# A helical minibinder against a DUF3558 protein

The target is a DUF3558 domain-containing protein from Actinoallomurus iriomotensis, possibly a single domain of it. The site consists of a face of β-strands and the adjoining loops, addressed by an 86-residue helical minibinder. No binding has been measured: all structures and outcomes here are computed.

Target sequence: MQWRTMTAARVVPMAVCAVLSVAGCSAEKHHPAFSDAGRFTETPDSCALMPPSLVKRLIGAAVAGERVDDKAVTEEQECSWMKVADADHPDAQFGQVTVFVQRGTENSVDNAVQAIIKGHDKELTQTGCTPARGITVDQSCVFPDTGIPLVAFRTSNLFVRVTCSVRNPNMCSGGQRQATAELLAKTVLQKL

Starting binder: MSQEEIEDEVEFLRYQFFQLRRVYERMARRPGMNDELVSALKAIKKRLDKYEKELKDFSNEDAEKLQEEIEELKEEVEEAIEKYEQ

The two are predicted to dock like this:
Amino acid sequence: MQWRTMTAARVVPMAVCAVLSVAGCSAEKHHPAFSDAGRFTETPDSCALMPPSLVKRLIGAAVAGERVDDKAVTEEQECSWMKVADADHPDAQFGQVTVFVQRGTENSVDNAVQAIIKGHDKELTQTGCTPARGITVDQSCVFPDTGIPLVAFRTSNLFVRVTCSVRNPNMCSGGQRQATAELLAKTVLQKL
Amino acid sequence: MSQEEIEDEVEFLRYQFFQLRRVYERMARRPGMNDELVSALKAIKKRLDKYEKELKDFSNEDAEKLQEEIEELKEEVEEAIEKYEQ
Repeated sequence: MQWRTMTAARVVPMAVCAVLSVAGCSAEKHHPAFSDAGRFTETPDSCALMPPSLVKRLIGAAVAGERVDDKAVTEEQECSWMKVADADHPDAQFGQVTVFVQRGTENSVDNAVQAIIKGHDKELTQTGCTPARGITVDQSCVFPDTGIPLVAFRTSNLFVRVTCSVRNPNMCSGGQRQATAELLAKTVLQKL
Repeated sequence: MSQEEIEDEVEFLRYQFFQLRRVYERMARRPGMNDELVSALKAIKKRLDKYEKELKDFSNEDAEKLQEEIEELKEEVEEAIEKYEQ
């Protein structure tokens, strides 16, 4: 089987990306004064979380990242790096990497963490998950090889999901899937 | 190509079509981005035509269903091409 479609997931990224929970007004709740345990007071720039050289390795071309999230929802960001065929090169291979981030925003660090846990615990603990080794995070899941989501993790009040849909280099499936997932999670974590 | 390989390729093209629309619709307000989107959509259509031709070597119920899926996807891609060529 040359390409694995998202048999367990739809062609669209996870539904959580489309439905956002904003806990309230943007007042002081965005900046609790006392977090030093990995608490995030700003949503990371999703397009800054992947070095260009790694994107090029994964999809075989230097491609700029594009924000694809709803900018009105400041607690989420999603960046897409996508290589496509065109009419002049119809045999060029499609490839895409996305990075999705979601920040919990409540009136305390503990509540912000619980919001992310509540929203993503089922995803992070689903059957077939394996932990992303070699990184220090609160929860992680290398997704079963049944679709395009590759790896997700939670660190404090931040949730991160990486997808990988590449055809030519088989880095995101089969025997290389776990190692690639761990590399991607480590790379993203280092840039947070 | 085997029938299973054709099926996988068609599902991949469906995913690619969805991602093209999602990504490029946000970008389509820039000059020239519609031309790039239309060019990519035409590449998808060429691949679907290729697989539709290769699928004709198979005559079973699953191949007939896959032919219908290809036809439906081609219609969606053509509608998108028409929309963005304006």

Each design makes substitutions in the binder and is compared with the incumbent, the best design so far.

## The strand face and its flanking loops

The first design is Leu20Met + Lys42Tyr. Leu20 rests on target Val84, while Lys42 grazes target Ala87. Should the binder carry this pair, its predicted affinity falls. No reliable pose emerges, so neither substitution can be singled out.

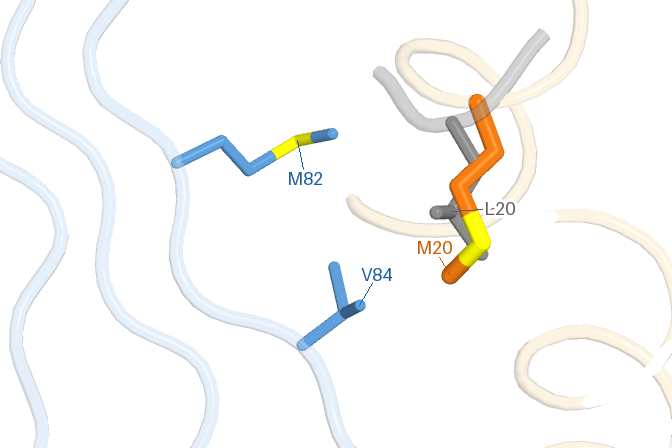
Leu20Met overlaid on the incumbent's pose near Met82 and Val84, with the old side chain gray, the new one orange and target residues blue. Only one of the repeated predictions is pictured each time, with dashes for its possible hydrogen bonds; the discussion ignores those that don't recur across predictions.

Next comes Phe18Asp + Ser39Asn + Ala40Phe. Phe18 has no steady contact, Ser39 hydrogen-bonds to the backbone of target Ala87, and Ala40 meets target Val84. Predicted binding by this variant trails the incumbent's by far, and its placement is uncertain. Larger side chains may crowd the helix against the target loop.

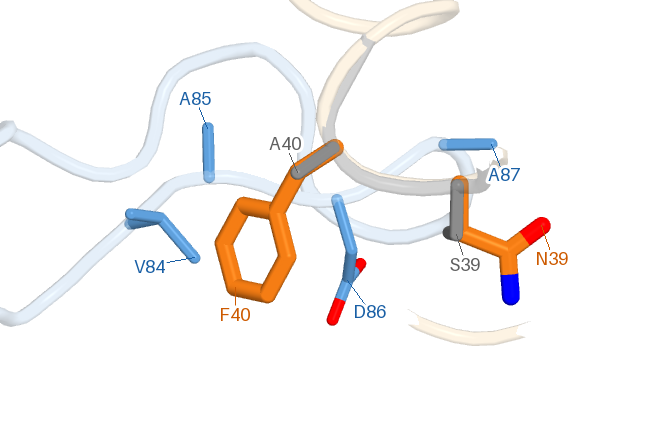
Ala40Phe and Ser39Asn overlaid on the incumbent's pose beside target residues Val84 to Ala87.

In Phe18Met + Arg30Met + Lys46Asn, the free Phe18 changes along with Arg30, which pairs with target Glu66, and Lys46, which touches target Pro90 and bonds to the Ala87 backbone. Modeling suggests that the binder loses affinity. The pose is unresolved, though forfeiting two polar links is a possible cause.

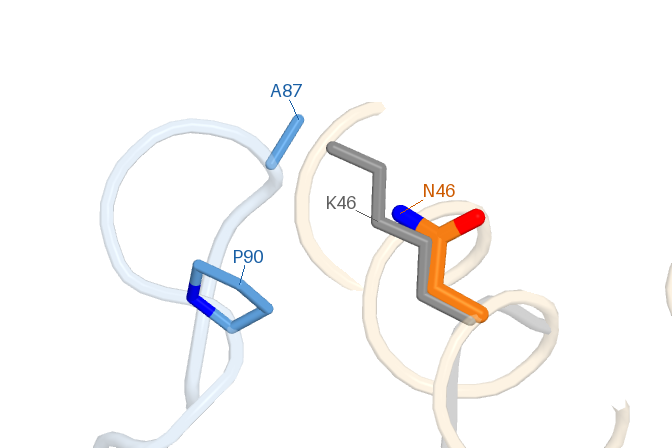
Lys46Asn overlaid on the incumbent's pose near target Ala87 and Pro90.

Phe12Leu + Tyr15Phe + Gln19Leu alters the first helix. Phe12 lies against target Phe94 and Arg167; Tyr15 contacts target Phe94 and Ile148 and hydrogen-bonds to Gln96 and Ser165; Gln19 also bonds to target Gln96. The computed consequence is much worse binding, with no dependable pose. Neither Phe15 nor Leu19 can make side-chain hydrogen bonds, which may leave the target's polar groups unpartnered.

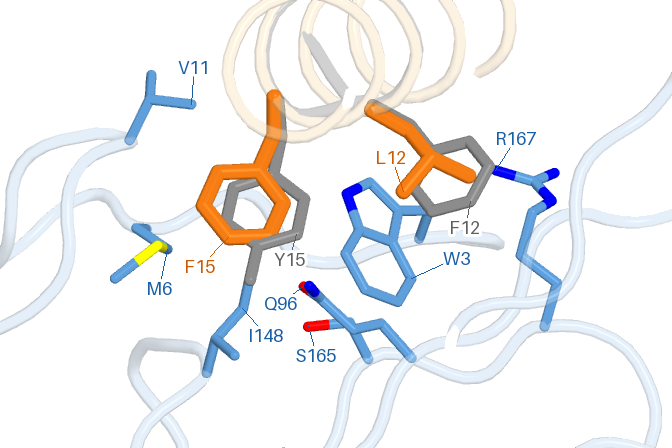
Tyr15Phe and Phe12Leu overlaid on the incumbent's pose near target Gln96, Ile148, Ser165 and Arg167.

Arg26Trp replaces an arginine that leans on target Val68 and hydrogen-bonds to the backbone of Val68 and Asp69. Following this substitution, predicted binding is sharply reduced. The model cannot settle on a pose, but a rigid indole probably fits this loop less well than a flexible, charged chain.

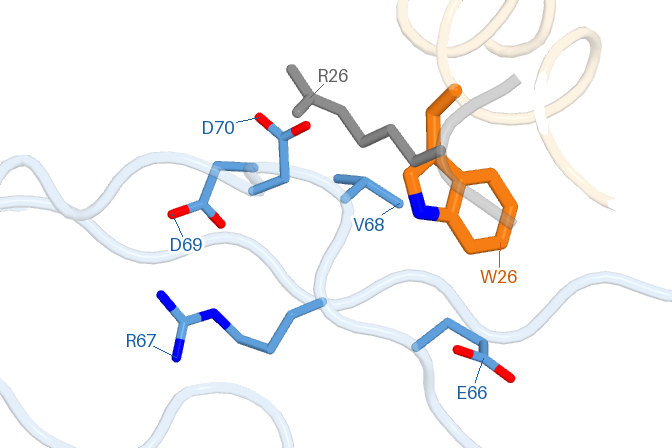
Arg26Trp beside target residues Glu66 to Asp70.

Leu20Ser + Arg22Gln + Ala40His changes two residues touching target Val84, plus Arg22, which contacts target Val68 and forms a salt bridge with Glu78. With these substitutions, affinity is expected to fall steeply. No trustworthy pose results; polar groups may be poor neighbors for the nonpolar Val84.

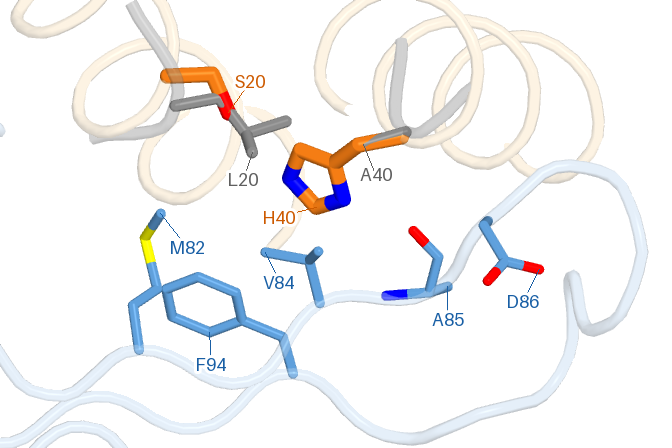
Ala40His and Leu20Ser overlaid on the incumbent's pose near target Met82, Val84 and Phe94.

## The rim and the length of the first helix

Arg47Gln + Glu72Lys + Lys83Tyr replaces the salt-bridge partner of target Asp91 and two third-helix residues with no steady target contact. Modeled binding surpasses the incumbent's, and all three substitutions carry forward. Gln47 lies against target Pro90 and Asp91, while the other two remain out of contact. The salt bridge seems dispensable, although the gain cannot be assigned to one position.

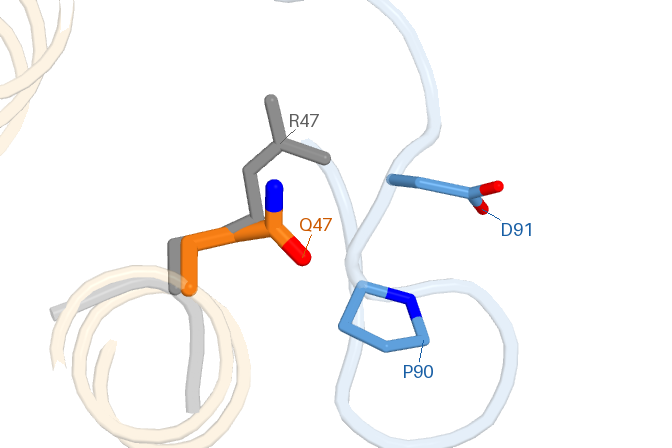
Arg47Gln beside target Pro90 and Asp91.

In Glu4Tyr + Glu9Met + Leu20Pro, Glu4 has no steady partner, Glu9 pairs with target Arg167, and Leu20 covers target Val84. Modeling suggests a large loss of affinity, and the docking becomes unreliable. Proline may disrupt the helix, and methionine cannot keep the salt bridge.

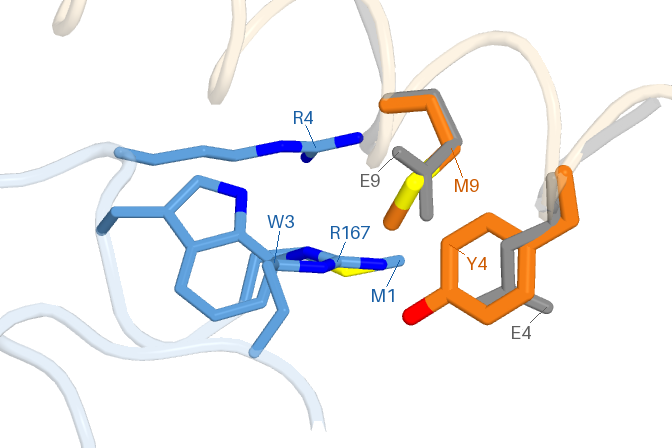
Glu9Met and Glu4Tyr overlaid on the incumbent's pose near target Trp3, Arg4 and Arg167.

Phe12Leu + Tyr24Arg + Arg30Asn changes residues that meet target Phe94 and Arg167, Met82, and Glu66, respectively. Here the prediction is that binding worsens greatly. Without a credible pose the cause is open, but the loss of two aromatic rings could thin the packing.

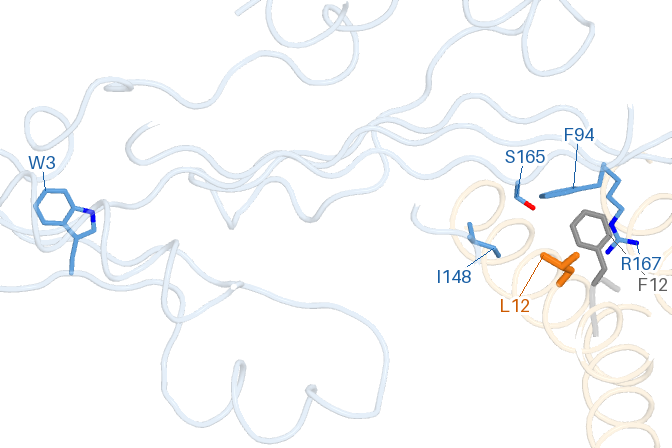
Phe12Leu near target Phe94, Ile148, Ser165 and Arg167.

Gln16Leu + Val23Tyr involves Gln16, which touches target Phe94, and Val23, which sits against target Val68 and Met82. Following these substitutions, computed binding is greatly reduced, and no convincing arrangement is found. Tyrosine may be too large for the valine's space, though Leu16 may also contribute.

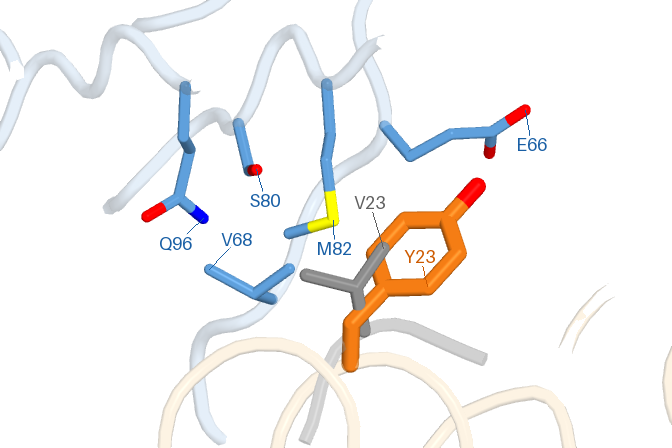
Val23Tyr near target Val68, Ser80, Met82 and Gln96.

## Around target Val68 and Phe94

Arg22Tyr exchanges the arginine that touches target Val68 and pairs with Glu78. Should the binder carry it, predicted affinity rises greatly, and this design becomes the incumbent. Tyr22 packs against both target residues and hydrogen-bonds to Glu78. Its ring and hydroxyl plausibly suit a spot where a nonpolar side chain adjoins an acid.

Elsewhere, binder Phe12 gains contact with target Val166, and Gln47 bonds to the backbone of target Pro90. Binder Arg26 gives up its bond to target Asp69 and Arg30 its salt bridge to target Glu66, so neither link appears essential.

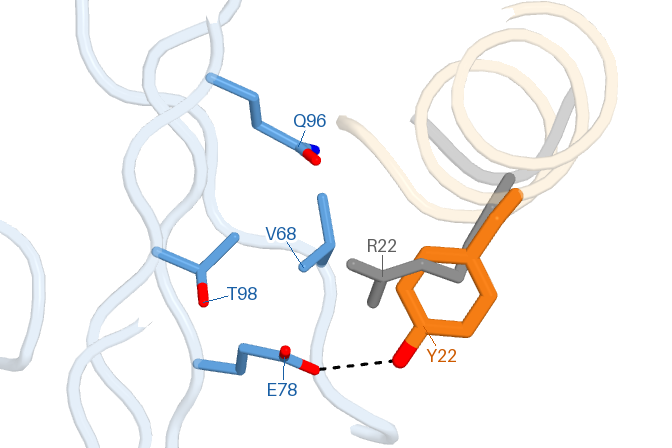
Arg22Tyr among target Val68, Glu78, Gln96 and Thr98.

In Phe12Met + Gln16Leu + Ser39Lys, Phe12 contacts target Phe94, Val166 and Arg167, Gln16 touches Phe94, and Ser39 bonds to the target's Ala87 backbone. Predicted binding falls far behind the incumbent's, and the binder docks differently. On the target, Met12 leaves Phe94 and picks up Ile148 and Ser165, Leu16 meets Phe94, Gly95 and Ser165, and Lys39 only brushes Val84. Losing the ring and the loop hydrogen bonds may unseat the binder.

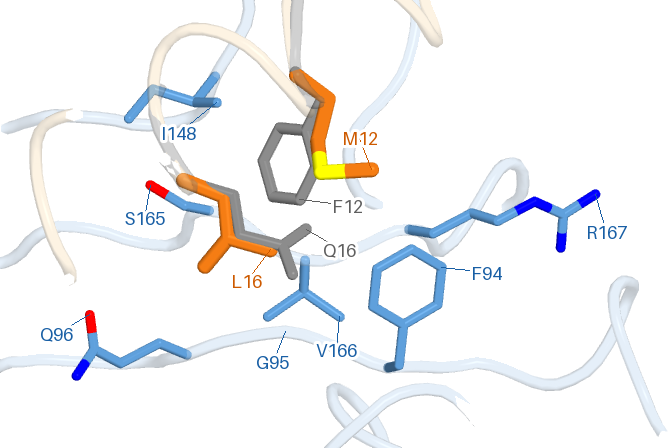
Phe12Met and Gln16Leu, with the two binders superimposed, near target Phe94, Gly95, Ser165 and Arg167.

Val23Ala + Arg26Val + Arg30Leu shortens Val23, which meets target Val68 and Met82, Arg26, which also touches Val68, and the now unpaired Arg30. Modeling suggests that much affinity is lost. The pose is indeterminate, but smaller side chains would probably leave target Val68 poorly covered.

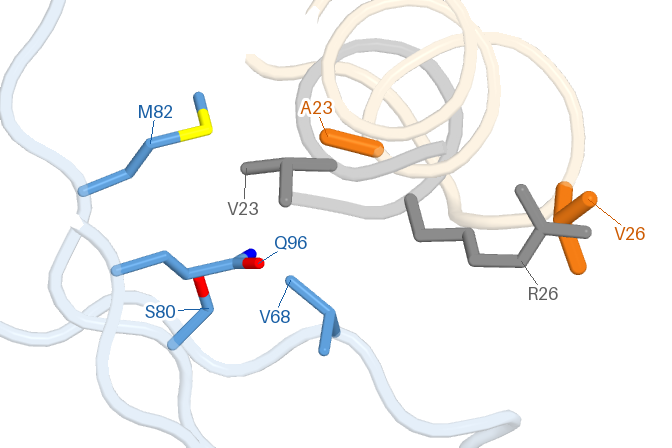
Val23Ala and Arg26Val overlaid on the incumbent's pose near target Val68, Ser80 and Met82.

Gln16Met + Lys42Gln changes a contact with target Phe94 and a glancing one with target Ala87. The computed effect is improved binding, and both substitutions join the incumbent. Met16 spans target Met82, Phe94 and Gly95, and Gln42 settles against Ala87. Binder Ile44 also reaches target Phe94, while Tyr15 loses its hydrogen bond to target Ser165. Unbranched methionine may fit this nonpolar patch better than leucine, though neither is tested alone.

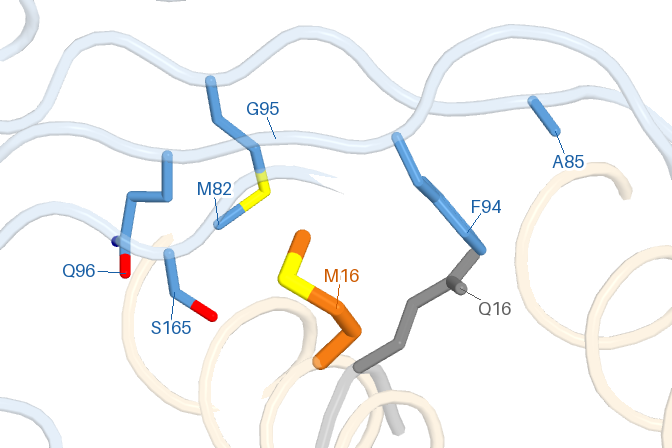
Gln16Met among target Met82, Phe94, Gly95 and Gln96.

## The aromatic contacts and their margins

Phe12Val + Tyr15His + Tyr51Gln replaces three aromatic residues. Phe12 meets target Phe94, Val166 and Arg167; Tyr15 bonds to target Gln96 and touches Ile148 and Ser165; Tyr51 has no steady contact. Following these substitutions, predicted binding is much reduced, and the pose shifts. Val12 only skims the target, His15 keeps just Ile148, and Gln51 stays clear. The smaller residues at 12 and 15 probably cannot fill the space.

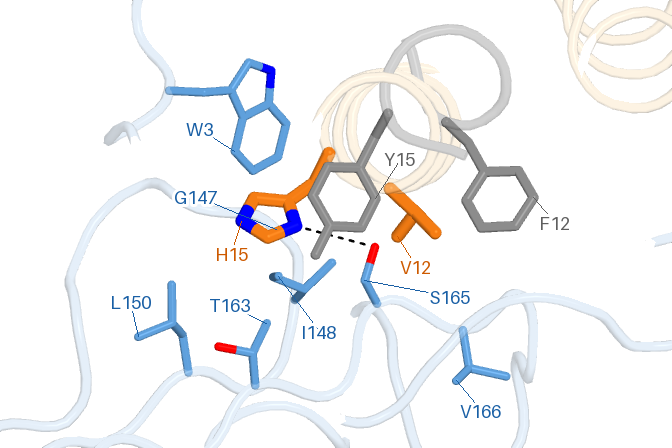
Tyr15His and Phe12Val near target Ile148, Thr163, Ser165 and Val166.

Phe18Asn changes a residue with no lasting target contact. With this substitution, affinity is expected to hold steady, and the incumbent stays. Asn18 likewise finds no partner, consistent with a position outside the interface.

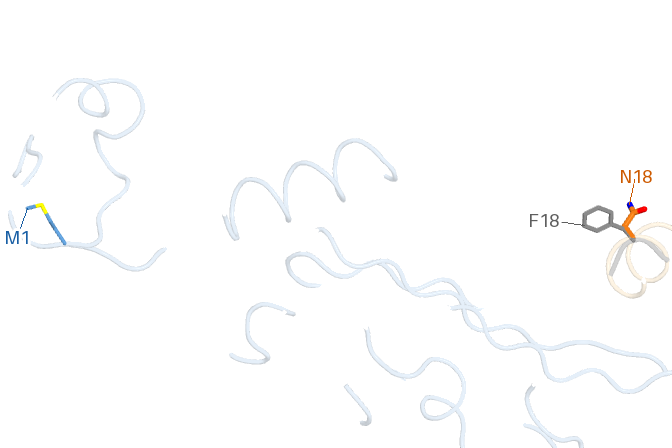
Phe18Asn with target Met1.

Phe12Tyr adds a hydroxyl to the ring lying against target Phe94, Val166 and Arg167. Modeled binding resembles that of the incumbent, which is retained. Tyr12 keeps those contacts and hydrogen-bonds to the backbone of target Phe94 and Ser165. The new bonds may only repay the cost of stripping water from the hydroxyl.

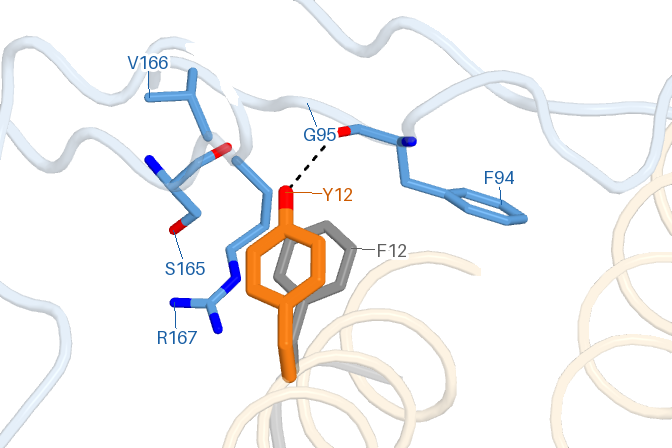
Phe12Tyr among target Phe94, Ser165, Val166 and Arg167.

Phe18Asp + Gln42Lys + Lys46Ile alters the free Phe18, Gln42 against target Ala87, and Lys46, which touches target Pro90 and bonds to the Ala87 backbone. Modeling suggests that affinity is retained, and the incumbent is unchanged. Asp18 makes no contact, Lys42 touches Ala87, and Ile46 keeps Pro90 without the hydrogen bond, while binder Val23 loses target Met82. These edge positions appear tolerant, which hints that the earlier loss involving Phe18Asp arose at 39 or 40.

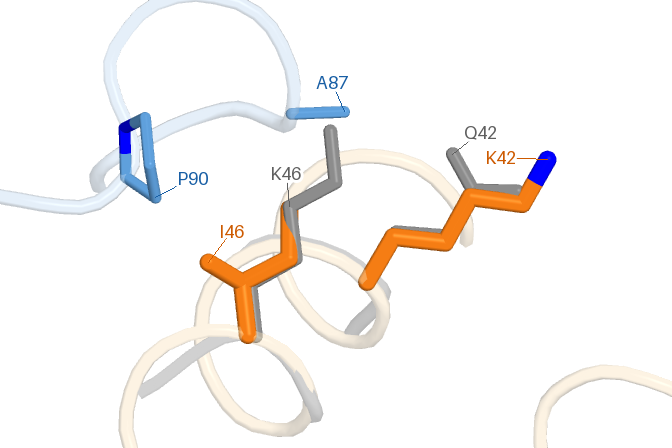
Lys46Ile and Gln42Lys beside target Ala87 and Pro90.

## The complete interface

The best design overall is Gln16Met + Arg22Tyr + Lys42Gln + Arg47Gln + Glu72Lys + Lys83Tyr. It is predicted to bind far better than the starting binder, with a confidently modeled interface.

Final binder: MSQEEIEDEVEFLRYMFFQLRYVYERMARRPGMNDELVSALQAIKKQLDKYEKELKDFSNEDAEKLQEEIEKLKEEVEEAIEYYEQ

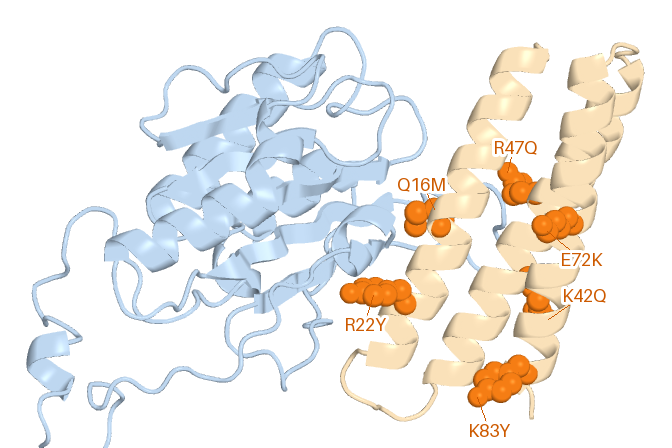
The final complex, with the target pale blue, the binder pale orange and side chains that differ from the start as orange spheres.

The predictions favor a first helix that combines nonpolar packing with a few hydrogen bonds. The clearest preference is for tyrosine at binder position 22, serving target Val68 and Glu78. Position 12 accepts phenylalanine or tyrosine against target Phe94, and methionine suits position 16 beside target Met82 and Phe94. Arginine is preferred to tryptophan at 26.

Evidence from combined substitutions also favors keeping binder Tyr15 and Gln19 for target Gln96, Leu20 and Val23 on the nonpolar patch, Glu9 opposite target Arg167, and small residues at 39 and 40 against the target's Val84 to Ala87 loop. Positions 18, 42 and 46 allow some variety, and the salt bridges to target Glu66 and Asp91 seem optional. The models argue against nonaromatic residues at 12, proline within the first helix, and added bulk at 23, 39 or 40.